The target is an M23 family metallopeptidase, possibly a single domain of it.

Target sequence: MAQKLILPINKTRITAGYKNANYRKEFGYNHYGVDYTDQQKSDKTVWGSGDGVITHVGWSNSCGNVICAVYKNCQLTNGQVKDLTIRYYHLEKIYVKAGDKITKDTRLGLYGNTGASTGDHLHLEIDTDTKYPNYTPQIGKNSGVLKSGTDSTINPTLALYVKATAPDYQSVKNSGYDTVASSDLQFKNY

Starting minibinder sequence: MREIFRILRKPTPSKAEVEKVNNVIKKRGKSSENEEVNLKKFRKYMKEGDYKKAAKKLRDIFMPP

Predicted structure:
């Protein structure tokens, strides 16, 4: 049976969008996820998005503290059903371990500023590859783990639904590493 | 991390600047499996005195996702 995944944070402000053109122009590679933060920083909890399993907990100097999870039979907004990996980066706390079964009510951790990051935020990536170590495409390519042309990521707006009444999607003033959120960051209501 | 990004974006960073970035990795005391590929190349270029190529490998380790 298909499940609808929900946003893993209850209040969000998007600071960089999926494959944002300004990000690509600035860095020379795509932004393969969506960056979320809360300007008031009142609640940094990252929740599960649905019924899933934690497949990886780790660290890298690029991504900081990392969680990866697999969610099976996910309903996409385009009518497709797919198994998905979600990667959660820059965490300051991790409450889970590999092998844990999770739900939308599971606290995964707290987003933070670890790794190659200049401020508290969640970097969230969604990928249709569920079988091998999941890497941000450019990072995996640069380290030699992924071959050229390996990009199985999808826009999170295809997979994540909003249960809150109205997520706050605001552009953030560009500070050199942050980019303006694009109009294609609209999430569908559950 | 802004200072680290500034050093790594220089076309010709000095040996001292490259070592400053490397010390951040050393102080953390950990690296991922995929970073080890780039660390091998980094160490090779440092031994060869090629600080431009060494810095490029550190950029691959510290690239923002």
């Amino acid at each position: 049976m298909a499940q609808k995944l929900i946003l893993p944070i209850n209040k969000t402000r998007i600071t960089a969008g999926y494959k944002n053109a300004n990000y690509r122009k600035e860095f020379g590679y795509n932004h393969y996820g969506v960056d979320y933060t809360d300007q008031q920083k009142s609640d940094k909890t990252v929740w599960g998005s649905g019924d899933g399993v934690i497949t990886h907990v780790g660290w890298s100097n690029s991504c900081g503290n990392v969680i990866c999870a697999v969610y099976k039979n996910c309903q996409l907004t385009n009518g497709q059903v797919k198994d998905l990996t979600i990667r959660y980066y820059h965490l300051e706390k991790i409450y889970v371990k590999a092998g844990d079964k999770i739900t939308k009510d599971t606290r995964l951790g707290l987003y933070g500023n670890t790794g190659a990051s200049t401020g508290d935020h969640l970097h969230l990536e969604i990928d249709t590859d569920t079988k091998y170590p999941n890497y941000t495409p450019q990072i995996g390519k640069n380290s030699g783990v992924l071959k050229s042309g390996t990009d199985s990521t999808i826009n999170p707006t295809l997979a994540l639904y909003v249960k809150a009444t109205a997520p706050d999607y605001q552009s953030v003033k560009n500070s050199g590493y942050d980019t303006v959120a694009s109009s294609d960051l609209q999430f569908k209501n559950y | 991390m802004r200072e680290i990004f500034r050093i790594l974006r220089k076309p010709t960073p000095s040996k001292a600047e490259v070592e400053k970035v490397n010390n951040v990795i050393k102080k953390r005391g950990k690296s991922s499996e995929n970073e080890e590929v780039n660390l091998k190349k980094f160490r090779k270029y440092m031994k060869e005195g090629d600080y431009k190529k060494a810095a490029k490998k550190l950029r691959d380790i510290f690239m923002p996702p």

All structures and binding effects described here come from prediction rather than measurement.

## Candidate 1: E35R

Is the interaction with the target likely to be reinforced by E35R? No, it is predicted to stay about as it is.

The binder's E35, in helix 3, rests against target S60 and N61 and hydrogen-bonds to N61, backbone included. Arginine only grazes N61, and binder R28 also loses its bond to that residue. Possibly in compensation, R28 bonds to the backbone of target N113, while binder R9 reaches target E26 and F27. The starting sequence remains the working design.

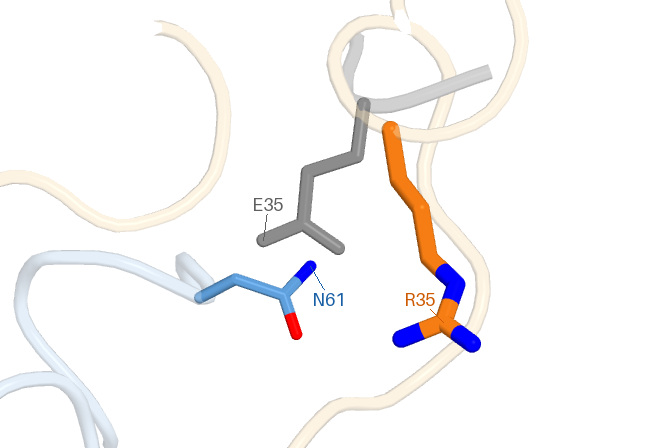
E35R near target N61, with the old binder laid onto the new pose, the old side chain gray, the new one orange and target residues blue. In every panel, a dashed line is a polar contact in that particular model; the description keeps to bonds found in a majority of the models.

## Candidate 2: K30R and P65K

Assuming a variant with K30R and P65K were built, would it beat the working design at binding? Probably not; it is predicted to fall far short.

The binder's loop residue K30 lies against target W59. Its terminal P65 nestles among target C63, Y89, H90 and H123, with a backbone hydrogen bond to Y23. The variant cannot be placed reliably. A long, charged lysine may suit that largely aromatic pocket poorly, but either replacement could be responsible.

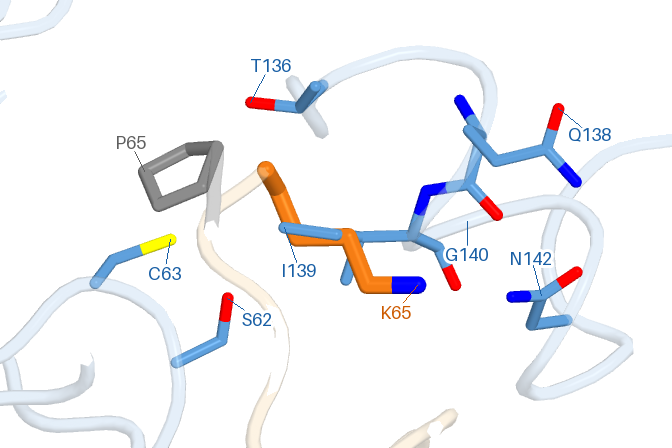
P65K laid onto the earlier pose, near target S62, C63, T136 and I139.

## Candidate 3: F62W

Would you expect F62W to loosen the binder's hold on the target? Yes, the predicted hold is much looser.

The binder's F62, in helix 4, leans on target N61. Tryptophan keeps the aromatic character, yet the complex has no dependable model. Its larger ring may crowd the interface or disturb the binder's own packing.

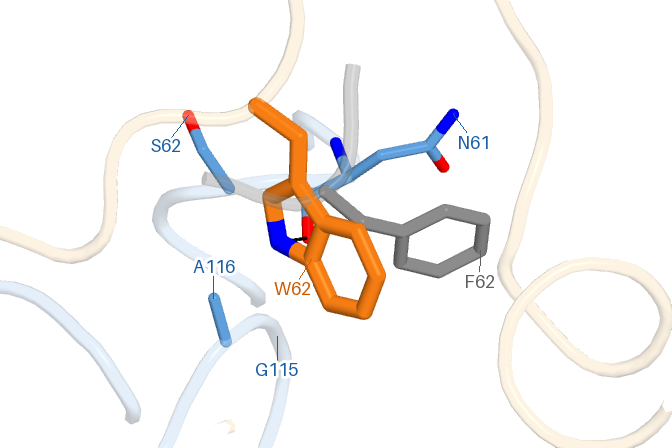
F62W with target N61, S62, G115 and A116.

## Candidate 4: P65H

How does P65H alter the way the binder recognises the target? Recognition is predicted to worsen.

Histidine replaces the compact ring that sits against target Y89, H90 and H123, and its own position is uncertain. Proline restricts the backbone, so losing it may leave the binder's tail less ready to bond with target Y23.

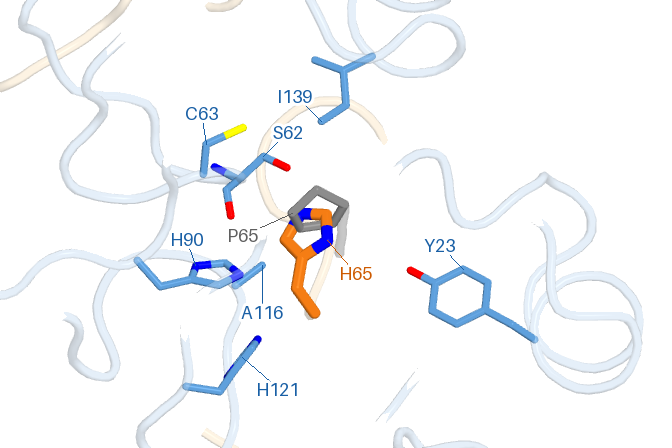
P65H laid onto the earlier pose, near target Y23, S62, C63 and H90.

## Candidate 5: K30F

Would dropping K30F from the panel mean missing a better binder? No, predicted binding declines sharply.

A phenyl ring might seem a natural partner for target W59, but no trustworthy arrangement emerges. Lysine can lay its flexible chain along tryptophan while keeping its charge in water. Phenylalanine cannot do the same, and it may also reshape the binder's loop.

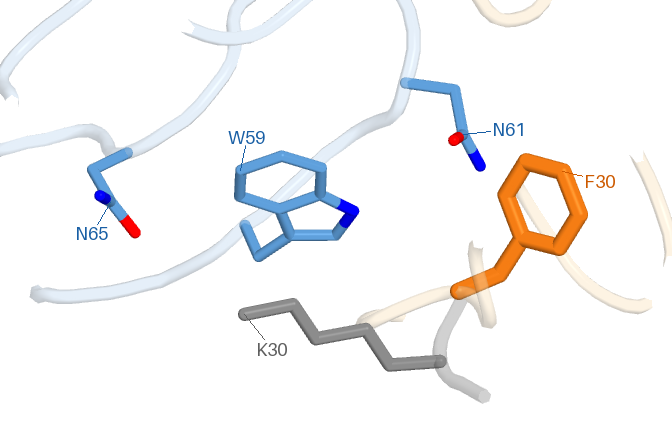
K30F laid onto the earlier pose, near target W59, N61 and N65.

## Candidate 6: E35K and D60N

What is the binding consequence of E35K with D60N? Greatly reduced binding is predicted.

Both replacements remove an acid from the binder: E35 hydrogen-bonds to target N61, and D60, in helix 4, to target N142. The variant's contacts are unresolved. The earlier tolerance of arginine at 35 casts some suspicion on D60N, but lysine is not arginine, and neither replacement is tested alone.

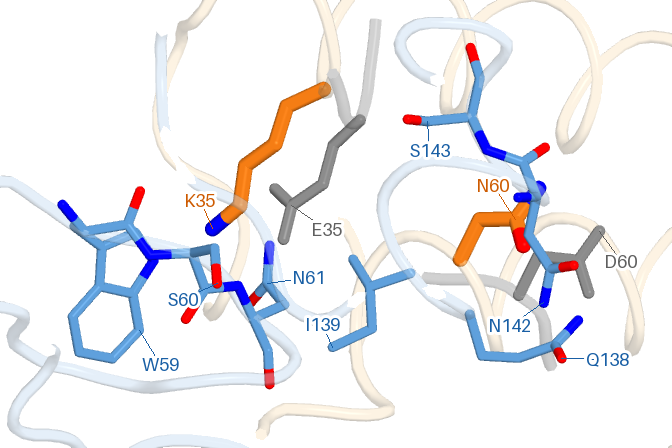
E35K and D60N laid onto the earlier pose, near target S60, N61, N142 and S143.

## Candidate 7: R2E and M63F

Are R2E and M63F likely to reinforce the interaction? No, they are predicted to undermine it severely.

The binder's R2, in helix 1, touches target T118. In the binder's tail, M63 fits against target Y29, Q138 and I139 while its backbone bonds to target S62. With no credible placement for the variant, the cause is open: a rigid ring may fit worse than pliable methionine, or the charge reversal may matter.

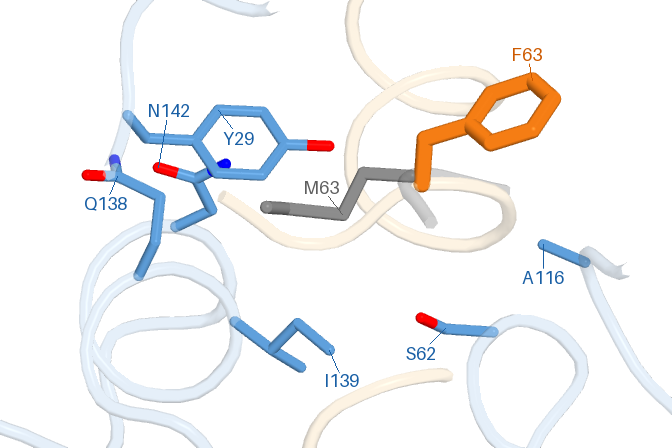
M63F laid onto the earlier pose, near target Y29, S62, Q138 and I139.

## Candidate 8: R2K and P65H

If built, would a variant with R2K and P65H outdo the working design? Probably not; it is expected to fall short.

Lysine preserves the positive charge at the position facing target T118, while histidine again displaces the terminal proline. The binding geometry is uncertain. P65H alone gives a similar setback, so this says little about R2K.

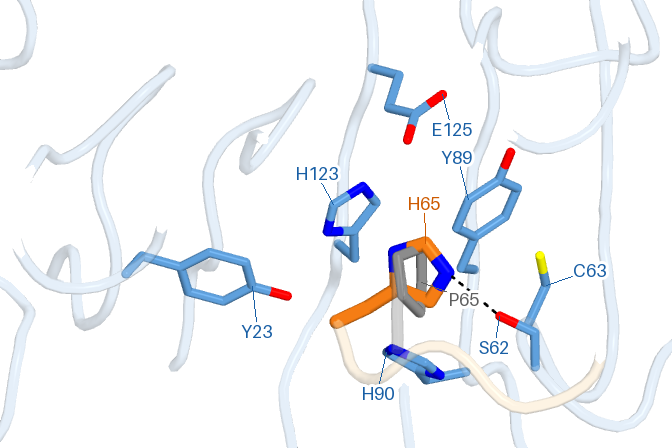
P65H with target Y23, Y89, H90 and H123.

## Candidate 9: N22G

Should we expect N22G to loosen the binder's hold? No, it is predicted to tighten it.

Position 22 lies in the binder's helix 2, where neither asparagine nor glycine makes steady contact with the target. The contacts do not explain the gain, and glycine usually destabilises helices. N22G is carried into the working design.

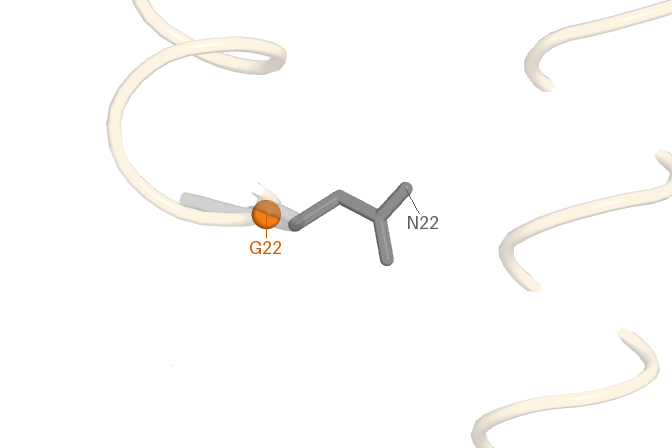
N22G, with no target residue close enough to be drawn.

## Candidate 10: M1I and P65F

How do M1I and P65F affect recognition of the target? It is predicted to become far worse.

In the working design, the binder's M1 rests on target A116 and S117. The replacements put a branched side chain there and a bulky ring at the opposite end of the chain, and neither can be located with confidence. Trouble at 65 would match earlier candidates, though M1I may contribute.

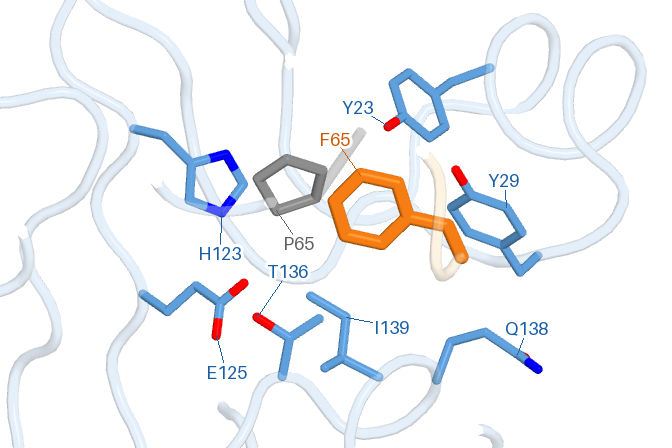
P65F laid onto the earlier pose, near target Y23, Y29, H123 and I139.

## Candidate 11: E48K

Would leaving out E48K mean passing over a better binder? No, it is predicted to bind about the same.

This position in the binder's helix 3 has no lasting contact with the target before or after, which probably explains why reversing its charge matters little. Binder M1 slips off target S117 without evident cost. The working design keeps E48.

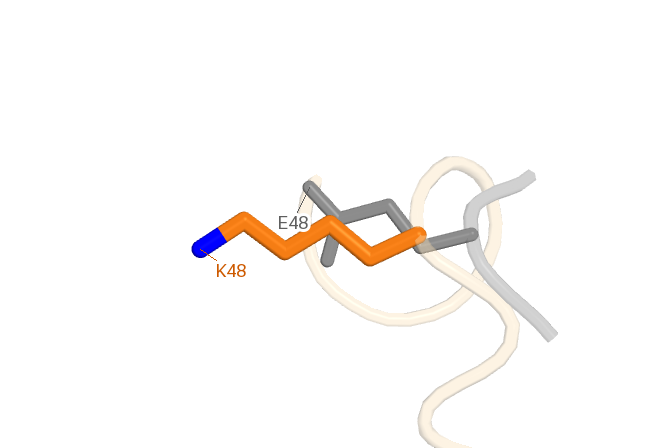
E48K, with no target residue near enough to be shown.

## Candidate 12: F62Y and P65I

What do F62Y and P65I together mean for binding? The prediction is reduced binding.

Tyrosine adds a hydroxyl to the ring that meets target N61. Isoleucine keeps the binder's terminus hydrophobic but gives up proline's backbone constraint. The resulting contacts are unclear, and since both positions have already proved sensitive, the loss cannot be assigned to one.

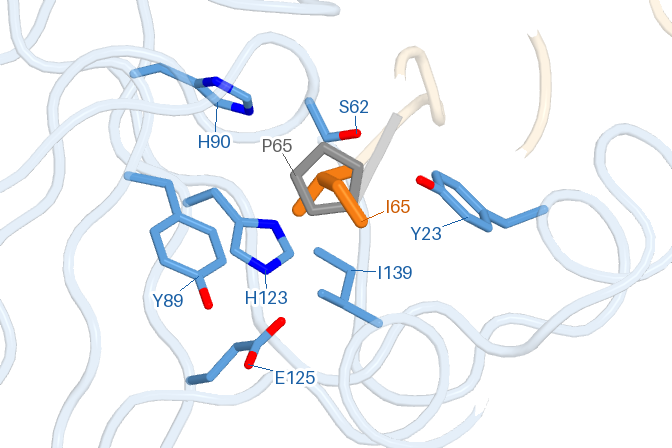
P65I with target Y23, Y89, H90 and H123.

## Candidate 13: I25N and M63I

Is the interaction likely to be strengthened by I25N and M63I? No, it is predicted to be badly weakened.

The binder's I25, in helix 2, only brushes target N61, but making it polar could unsettle the fold. At binder position 63, branched isoleucine may not reach target Y29, Q138 and I139 as methionine does. No convincing complex is available to distinguish these possibilities.

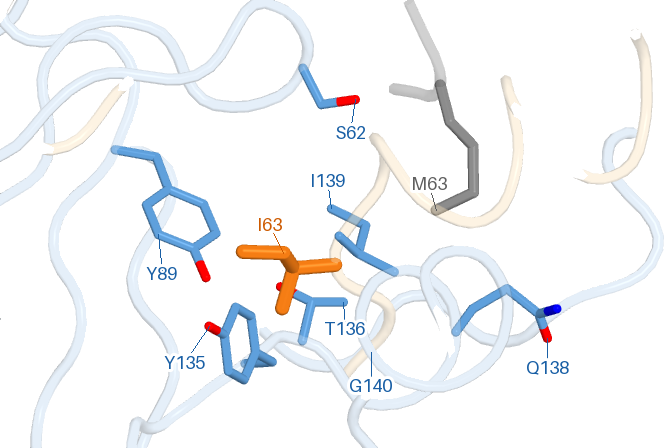
M63I laid onto the earlier pose, near target S62, Y135, Q138 and I139.

## Candidate 14: P65H

Built on the N22G background, would a P65H variant beat the working design? Probably not; it is again predicted to fall short.

This time the contacts can be read. Histidine retains proline's partners, including the backbone bond to target Y23, adds a hydrogen bond to target S62 and touches T136. However, binder P64 leaves target A116, and binder M1 leaves target S117. The new local contacts may not repay the loss of proline's rigidity.

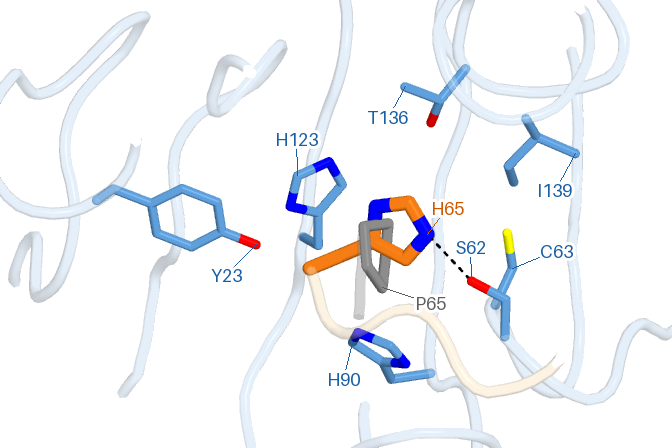
P65H with target Y23, S62, H90, H123 and T136.

## Candidate 15: E35D

Would you expect E35D to weaken the binder's grip? No, the modelled grip tightens.

Aspartate, one carbon shorter, preserves the hydrogen bonding to target N61 but no longer touches target S60. Next door, binder E33 now bonds to target Y135 and rests on V145, and binder N34 settles against target S143. The shorter acid may draw helix 3 closer. Binder M1 again loses target S117, suggesting that contact is dispensable. E35D joins the working design.

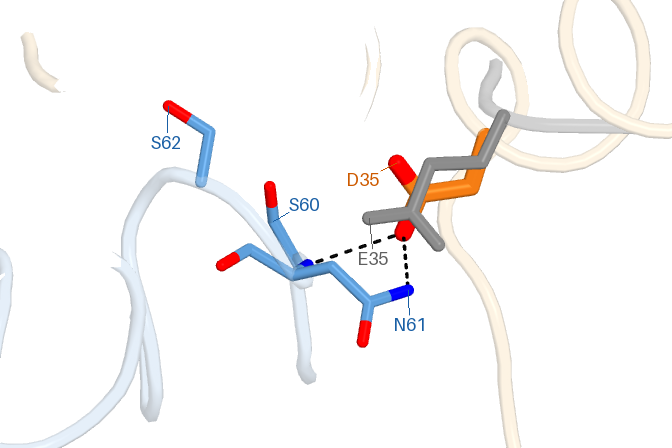
E35D with target S60, N61 and S62.

## Candidate 16: V18L and P64Y

How do V18L and P64Y change the way the binder recognises the target? Recognition is predicted to improve.

The binder's P64 lies against target F27, with a backbone bond to Y29. Tyrosine keeps these contacts and spreads across target A116, S117 and T118, although binder P65 loses touch with target H123. Position 18, in helix 2, has no steady target contact as valine or leucine. The broader footprint of Y64 is a plausible explanation, but the replacements are not tested separately. Both are kept.

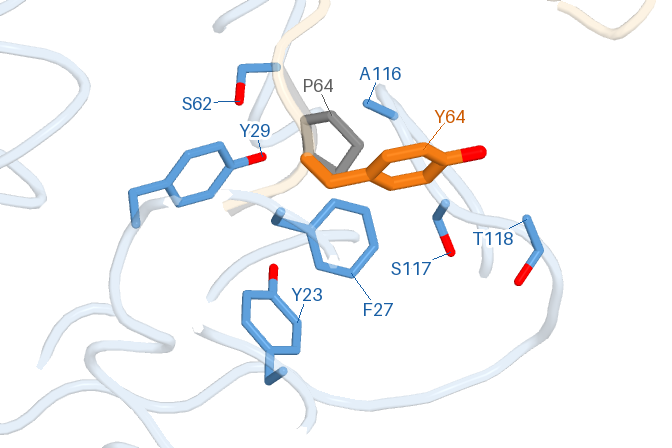
P64Y with target F27, Y29, A116, S117 and T118.

## What the target asks of a binder

The best design overall carries V18L, N22G, E35D and P64Y. It is predicted to bind far better than the starting sequence, with a confidently modelled interface.

Final sequence: MREIFRILRKPTPSKAELEKVGNVIKKRGKSSENDEVNLKKFRKYMKEGDYKKAAKKLRDIFMYP

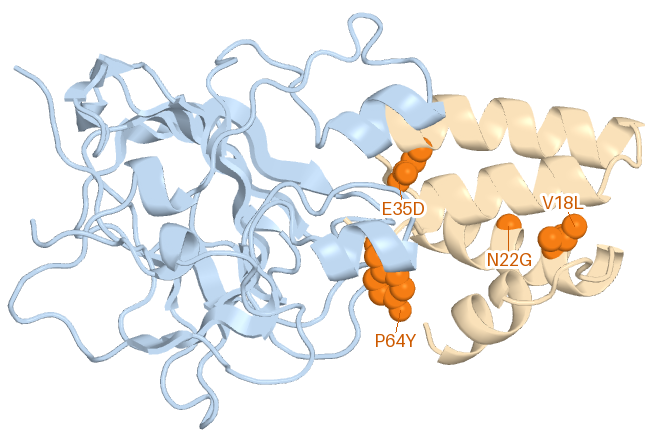
The whole final complex, with the target pale blue, the binder pale orange and side chains that differ from the start as orange spheres.

The predictions favor a closely fitted tail at binder positions 61 to 65, whose backbone hydrogen-bonds to target S62, Y29 and Y23. They favor phenylalanine at 62 against target N61, flexible methionine at 63 against Y29, Q138 and I139, and proline at 65 against Y89 and H90. Position 64 has room for a tyrosine spanning target F27 and A116 to T118.

The other main anchor is polar and centres on helix 3. A short acid at binder position 35 suits target N61, while binder E33, N34 and K41 bond to target Y135 and S143. Binder K57 and D60 meet target N142, and binder R28 rests on target W59.

The predictions argue against replacing P65, enlarging F62 to tryptophan or putting phenylalanine at 30, even though K30 is not among the final contacts. Replacing M63 or D60 also looks risky, on the weaker evidence of paired replacements. Added contacts alone do not ensure better predicted binding, and positions away from the interface, such as 22, can still matter.